The target is an HTH-type transcriptional regulator from Pseudomonadota.

Target sequence: MAYINAVSAPMLAPLLAALADPTRRAIYESLHGAPRPVGEIAHGFPVSRPAVSQHLKALRQAGLVTETRMGTRHLYAADPAAALELRNYFQAMWERAMRAYTAHVATEESRRVRKPRRT

Starting nanobody, numbered sequentially along the chain: QVQLQESGGGSVQPGGSLTLSCAASGYGFIIFVMGWFRQAPGKENEGVAAIFSLDGRTTYADSVKGRFTISRDNAKDTVYLRMNSLKPEDTAIYYCASLTYDRRSGKPSVYWGQGTQVTVSS

Predicted structure:
Amino acid sequence: MAYINAVSAPMLAPLLAALADPTRRAIYESLHGAPRPVGEIAHGFPVSRPAVSQHLKALRQAGLVTETRMGTRHLYAADPAAALELRNYFQAMWERAMRAYTAHVATEESRRVRKPRRT
Amino acid sequence: QVQLQESGGGSVQPGGSLTLSCAASGYGFIIFVMGWFRQAPGKENEGVAAIFSLDGRTTYADSVKGRFTISRDNAKDTVYLRMNSLKPEDTAIYYCASLTYDRRSGKPSVYWGQGTQVTVSS
């Protein structure tokens, strides 16, 4: 379990790059649940259906969404494994940031007060 | 670069309520996590609450579950911490923080605010 949560930065770089576009990120954030066709997804955004389709292609190529065919329709949904990896990565980064902030606050306290306290 | 602006701190009696807000501003950034830390006198820094923007999931410290609620404005880079049923042990400096992706560096970075004081006393 810990190995799955320890995704390396090179493996995550394409995922992060794919989410750096604000419109593409908003499209990804809208994909929570049952697979949906492009027309339904595009209804929620002020961009053309072809533009939404290109964003979905970029997300799929990065591994963030899955495409399922149902007859002539292409349905899209967030890939749950990729979503879990991103969440675990950001959770770990968040916990690391909290520890670093604690050290920062302690350093600022020492800078203002010359004499550290004993235990 | 990202700048975080906190507001909403103050003094209240036990059982009172406060809502903190944190607005992120700047250009060329994507925020993945926003949340709150607190530092009480003589205690280590404690994570209070965080919200993950990609799926909207939240986490809370056990000490605040059921009393505090973190929420995000989906259209803006602003988070809120609604604090109900406040206790004297909630007295602390509350810091907003964000885990942000900087497109220029291609690496995640952490930004935090200057803190806002919350005091709960009779």

All structures and binding outcomes here are computed predictions, not measurements.

The first variant makes the edit A97->V in the binder's CDR3. Here is the call: predicted binding is flat. Alanine rests against target W94, and valine does the same, while binder L99 loses its packing on target F90. The extra bulk seems to fit without finding a new partner, so the starting design remains the parent, the design on which the next edit is made.

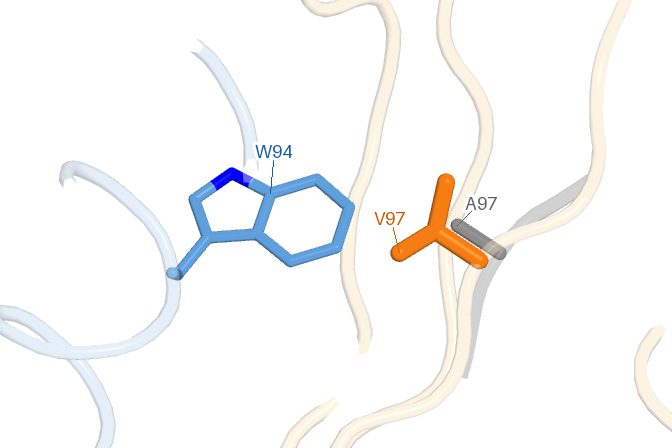
Binder edit A97->V beside target W94, with the old side chain gray, the new one orange and the target blue. Dashes in these pictures mark polar contacts in a single prediction; the text follows the consensus of the predictions, so the two can differ.

Taken together, V33->A in CDR1 and F52->Y in CDR2 appear to disfavor binding in the model. The shorter A33 keeps target W94 but no longer reaches F90. Y52 keeps target F90 and trades Q91 for W94, and binder L54 lets go of target L86. Thinner hydrophobic packing is a plausible cause, though neither edit can be blamed alone. Both are dropped.

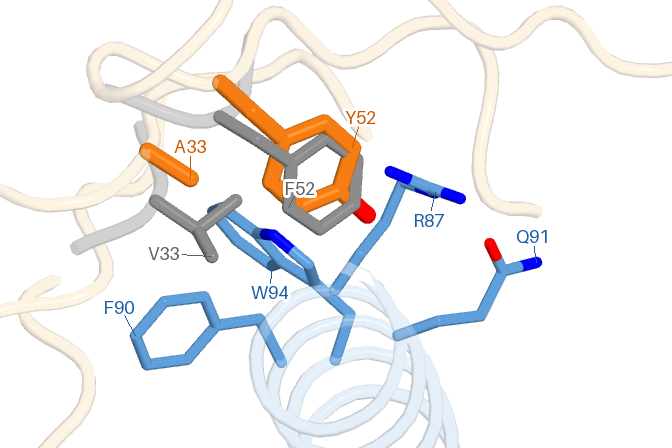
Edits V33->A and F52->Y with target R87, F90, Q91 and W94.

The next variant pairs I30->V with G35->S, both in CDR1. Its predicted affinity, compared with the parent's, is much lower. In the parent, I30 lies against target A20 and R25, and G35 grazes target W94. The variant cannot be placed reliably on the target, so there are no new contacts to explain the loss. The parent stays.

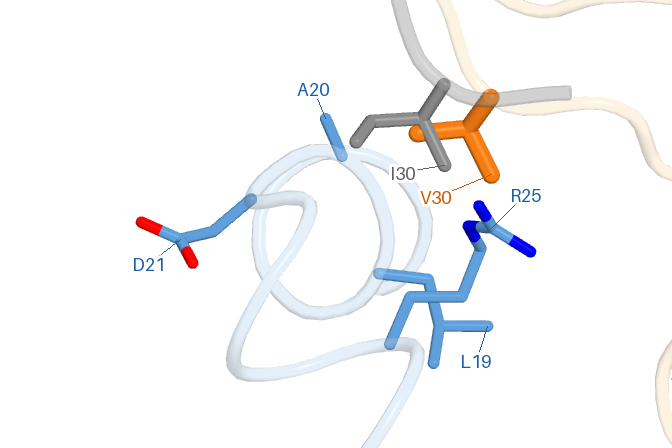
Edit I30->V with target L19, A20, D21 and R25.

Bearing F32->Y and G35->K in CDR1, the binder is predicted to bind far less strongly. Again, no trustworthy complex emerges. F32 sits among target L16, L19 and F90, where a hydroxyl could be unwelcome, and lysine brings a long, charged chain to the spot beside target W94. Either could be responsible, and neither is kept.

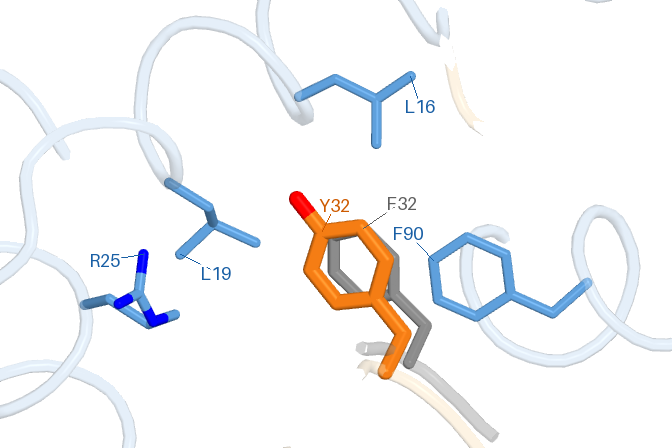
Edit F32->Y with target L16, L19, R25 and F90.

With P108->I in CDR3, the modelled interaction gains strength over the parent. Proline leans on target M93, whereas isoleucine meets target Y89 and forms a backbone-to-backbone hydrogen bond with target A6. Proline has no amide hydrogen and restricts the backbone, so replacing it may help the loop pair with the target's N-terminal strand. Elsewhere, binder K76 gains a salt bridge to target E29, binder S109 settles against target Y3, and binder R72 is no longer close to the like-charged target R25. Binder Y101 gives up target A20. This variant becomes the parent.

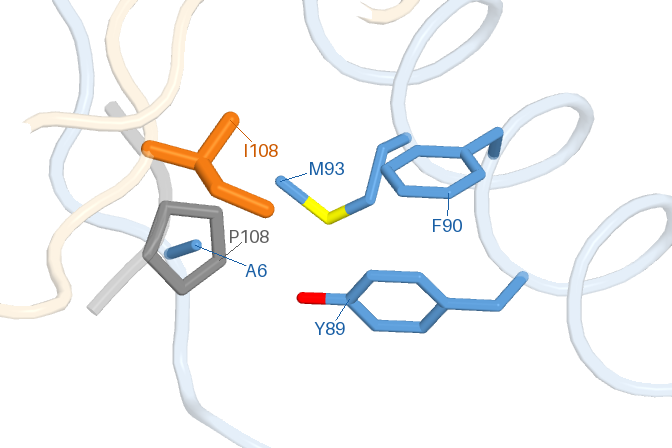
Edit P108->I with target A6, Y89, F90 and M93.

Here is the call for D55->S in CDR2 with G106->A in CDR3: predicted binding is down. D55 forms a salt bridge with target R87, which neutral serine cannot replace, and the bridge from binder K76 to target E29 also goes. Position 106 has no lasting target contact with either residue. Lost charge pairing is the likelier explanation, although alanine could also alter the loop. The parent is unchanged.

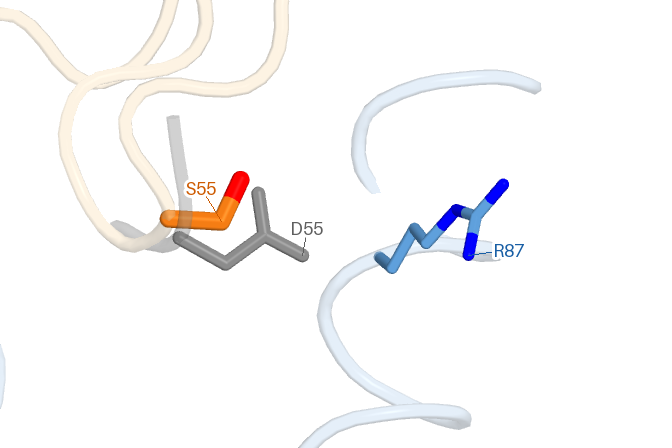
Edit D55->S with target R87.

Taken on its own, S53->D in CDR2 is predicted to disfavor binding. Serine only brushes target E29, while aspartate forms a salt bridge with target R25. Binder R57 and I108 also gain hydrogen bonds to target Q91 and V7, though binder S109 leaves target Y3. These mostly favorable changes do not explain the result. Perhaps a carboxylate near target E29 costs more than its bridge returns. The edit is discarded.

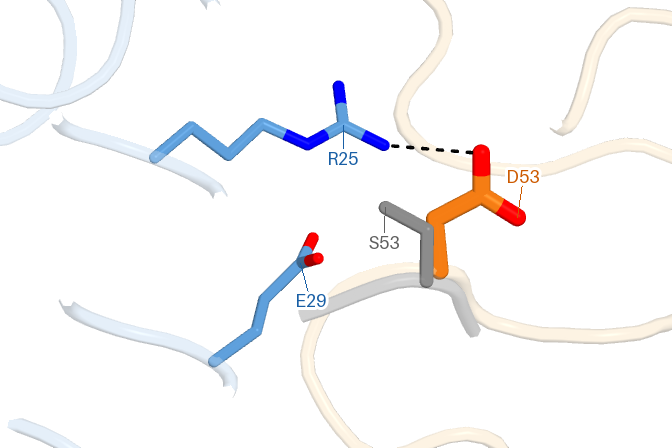
Edit S53->D with target R25 and E29.

For R103->I in CDR3, the computed affinity is higher than the parent's. Arginine makes glancing contact with target A20 and P22, and isoleucine with A20 alone, so the contacts offer little explanation. A compact, nonpolar side chain may simply suit this nonpolar edge better than a flexible, charged one. The edit is carried forward.

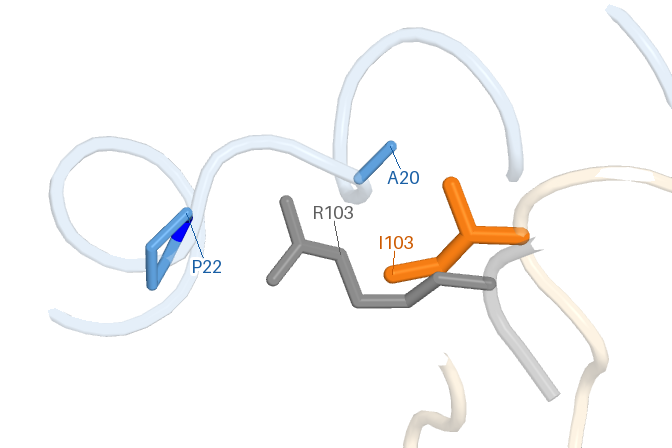
Edit R103->I with target A20 and P22.

Bearing F32->L in CDR1 and S53->P in CDR2, the binder is expected to bind more strongly. L32 keeps target F90 but gives up L16, and P53 skims target E29 as serine did. Around them, binder I30 moves from target A20 to L19, binder F52 gains target R87, and framework N45 hydrogen-bonds to target T102, while binder I108 leaves target Y89. A smaller hydrophobe and a stiffer loop may seat the binder better, but their contributions cannot be separated. Both edits join the parent.

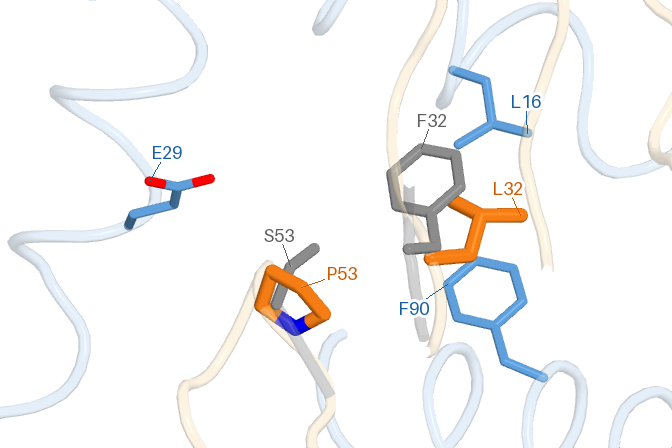
Edits F32->L and S53->P with target L16, E29 and F90.

With S109->G in CDR3, the predicted interaction keeps about the strength of the parent. Light contact with target I4 and A6 becomes equally light contact with A2, Y3 and I4. The serine side chain apparently contributes little here, and the edit is not adopted.

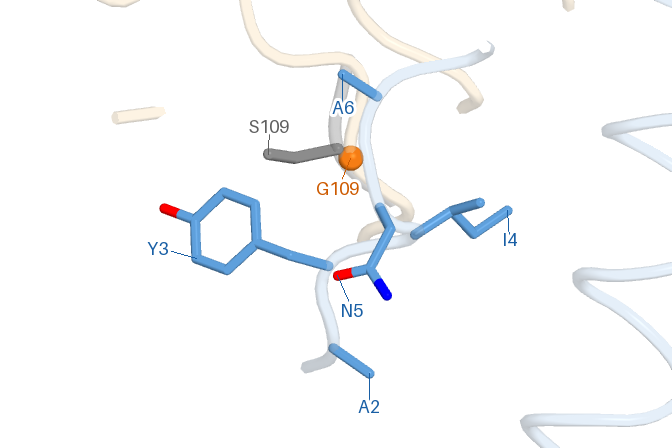
Edit S109->G with target residues A2 through A6.

The call for G35->R in CDR1 is that predicted binding is sharply down. Arginine presses against target W94, which glycine hardly reached, and the binder shifts. Binder V33 loses target W94, framework F37 loses target Y101, and framework N45 loses its hydrogen bond to target T102. There seems to be little room for a side chain here, which would also fit the paired variants carrying serine or lysine at this position. Glycine stays.

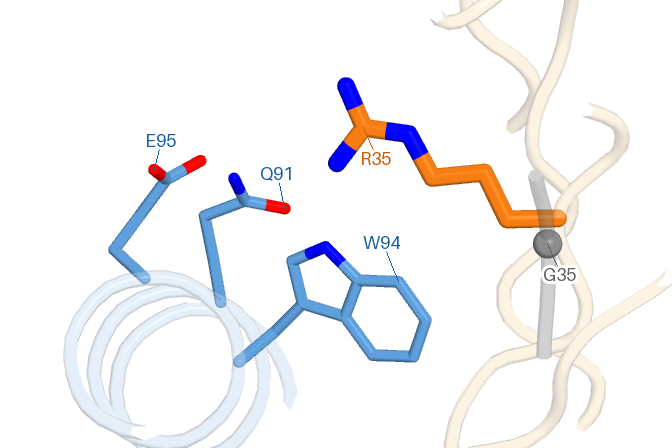
Edit G35->R with target Q91, W94 and E95.

By itself, L54->Y in CDR2 appears to disfavor binding strongly in the prediction. Leucine nestles among target L19, R25, Y28 and F90. Tyrosine keeps Y28, F90 and the backbone hydrogen bond to target H32, but abandons L19 and R25 for target A83, L86 and R87, hydrogen-bonding to the backbone of A83 and R87. Binder N45 also loses its bond to target T102. The new contacts probably cannot make up for leucine's fit, and the parent stands.

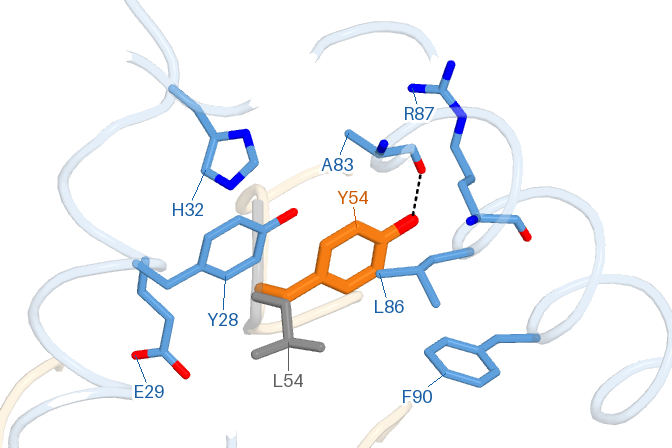
Edit L54->Y with target Y28, H32, A83, L86, R87 and F90.

The affinity predicted for L32->M in CDR1 is much lower than the parent's. Both side chains contact target F90, but with methionine the binder sits differently. Binder I30 slips from target L19 back to A20, binder F52 loses target R87, and binder L54 loses target R25, although CDR2 makes new contacts with target E29 and F90. Leucine's branched shape may steady the arrangement in a way that hydrophobicity alone cannot. Leucine is retained.

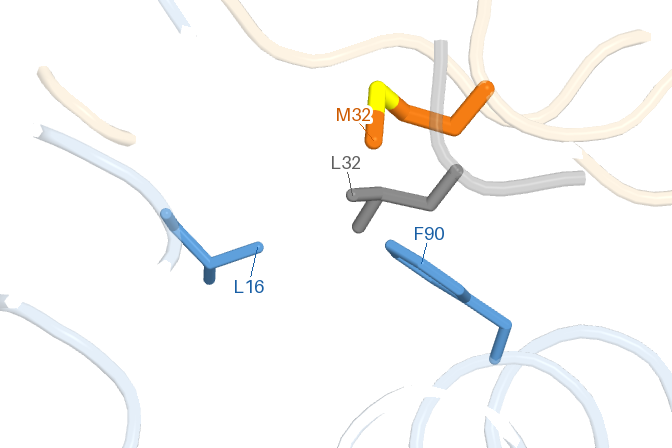
Edit L32->M with target L16 and F90.

Carrying L99->F in CDR3, the binder is predicted to bind less strongly. Leucine lies against target F90 and M93. Phenylalanine keeps M93 but exchanges F90 for target W94 and A97, and binder L54 loses target Y28. The larger ring seems to redirect the packing rather than improve it, so it is set aside.

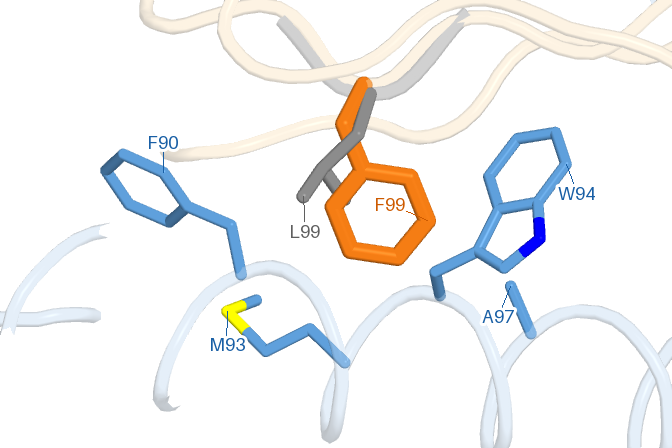
Edit L99->F with target F90, M93, W94 and A97.

With V33->F in CDR1 and L54->I in CDR2, the modelled interaction loses strength against the parent. F33 adds target Q91 to valine's partners, F90 and W94, while binder F52 loses Q91. I54 holds target L19, Y28 and H32 and gains L86, but releases R25 and F90. Crowding at 33 or altered branching at 54 could be the cause. Neither edit is kept.

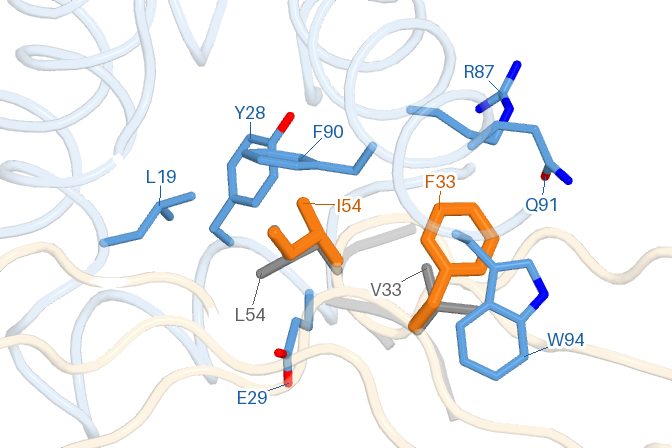
Edits V33->F and L54->I with target L19, Y28, F90, Q91 and W94.

Taken as a pair, F29->L in CDR1 and Y101->N in CDR3 appear binding-neutral in the model. Position 29 still only grazes target R25, and binder N101 touches target L16 as tyrosine did. Neither aromatic ring seems essential, but the parent stays as it is.

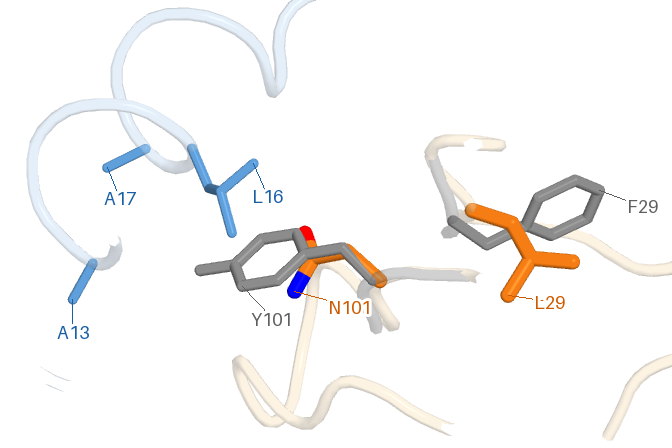
Edits F29->L and Y101->N with target A13, L16 and A17.

For V33->L in CDR1, the computed affinity is about the same as the parent's. Leucine covers target F90 and W94 just as valine does, while binder F52 loses target Q91 and binder R72 loses a salt bridge with target E29. Preserving the aromatic contacts may be enough to break even. The edit is not taken up.

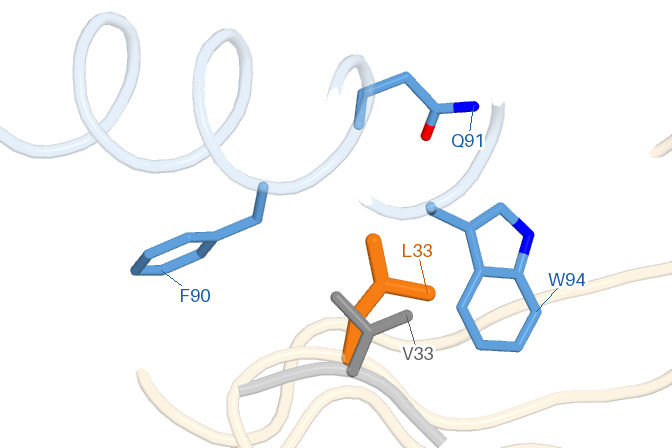
Edit V33->L with target F90, Q91 and W94.

The best design carries F32->L, S53->P, R103->I and P108->I. Its interface is modelled with confidence, and its predicted binding is far better than the starting design's.

Final sequence: QVQLQESGGGSVQPGGSLTLSCAASGYGFIILVMGWFRQAPGKENEGVAAIFPLDGRTTYADSVKGRFTISRDNAKDTVYLRMNSLKPEDTAIYYCASLTYDIRSGKISVYWGQGTQVTVSS

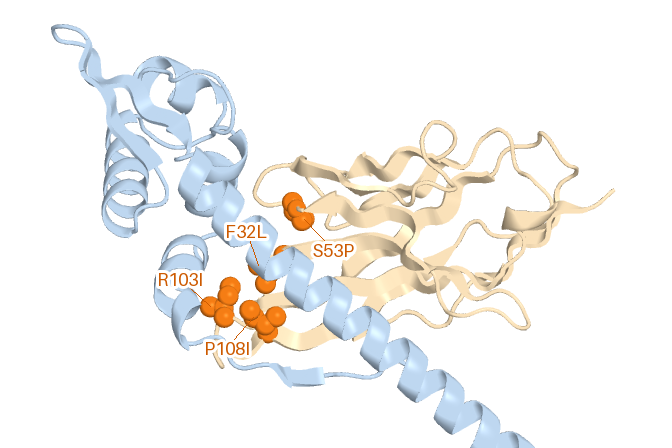
The final complex, with the target pale blue, the binder pale orange and the changed side chains as orange spheres.

For this target, the predictions favor a binder that covers the hydrophobic helical face around target F90, M93 and W94 with moderately sized aliphatic side chains: leucine at binder 32 and 99, and valine or leucine at 33, alongside F52. Leucine at 54 links that face to target L19 and Y28, and glycine at 35 appears to leave room for target W94. Framework F37, Y95 and W112 extend the interface onto target Y101, though they were never varied.

Around the edge, the predictions favor isoleucine at binder 108, whose backbone pairs with the target's N-terminal strand (at V7 in the final design), and nonpolar isoleucine at 103. Paired edits also support proline at 53 and keeping D55 opposite target R87. They disfavor a side chain at 35, methionine at 32, aspartate at 53, and aromatic rings at 54 or 99. An added salt bridge or hydrogen bond is no assurance of better predicted binding, especially when existing packing is lost to make it.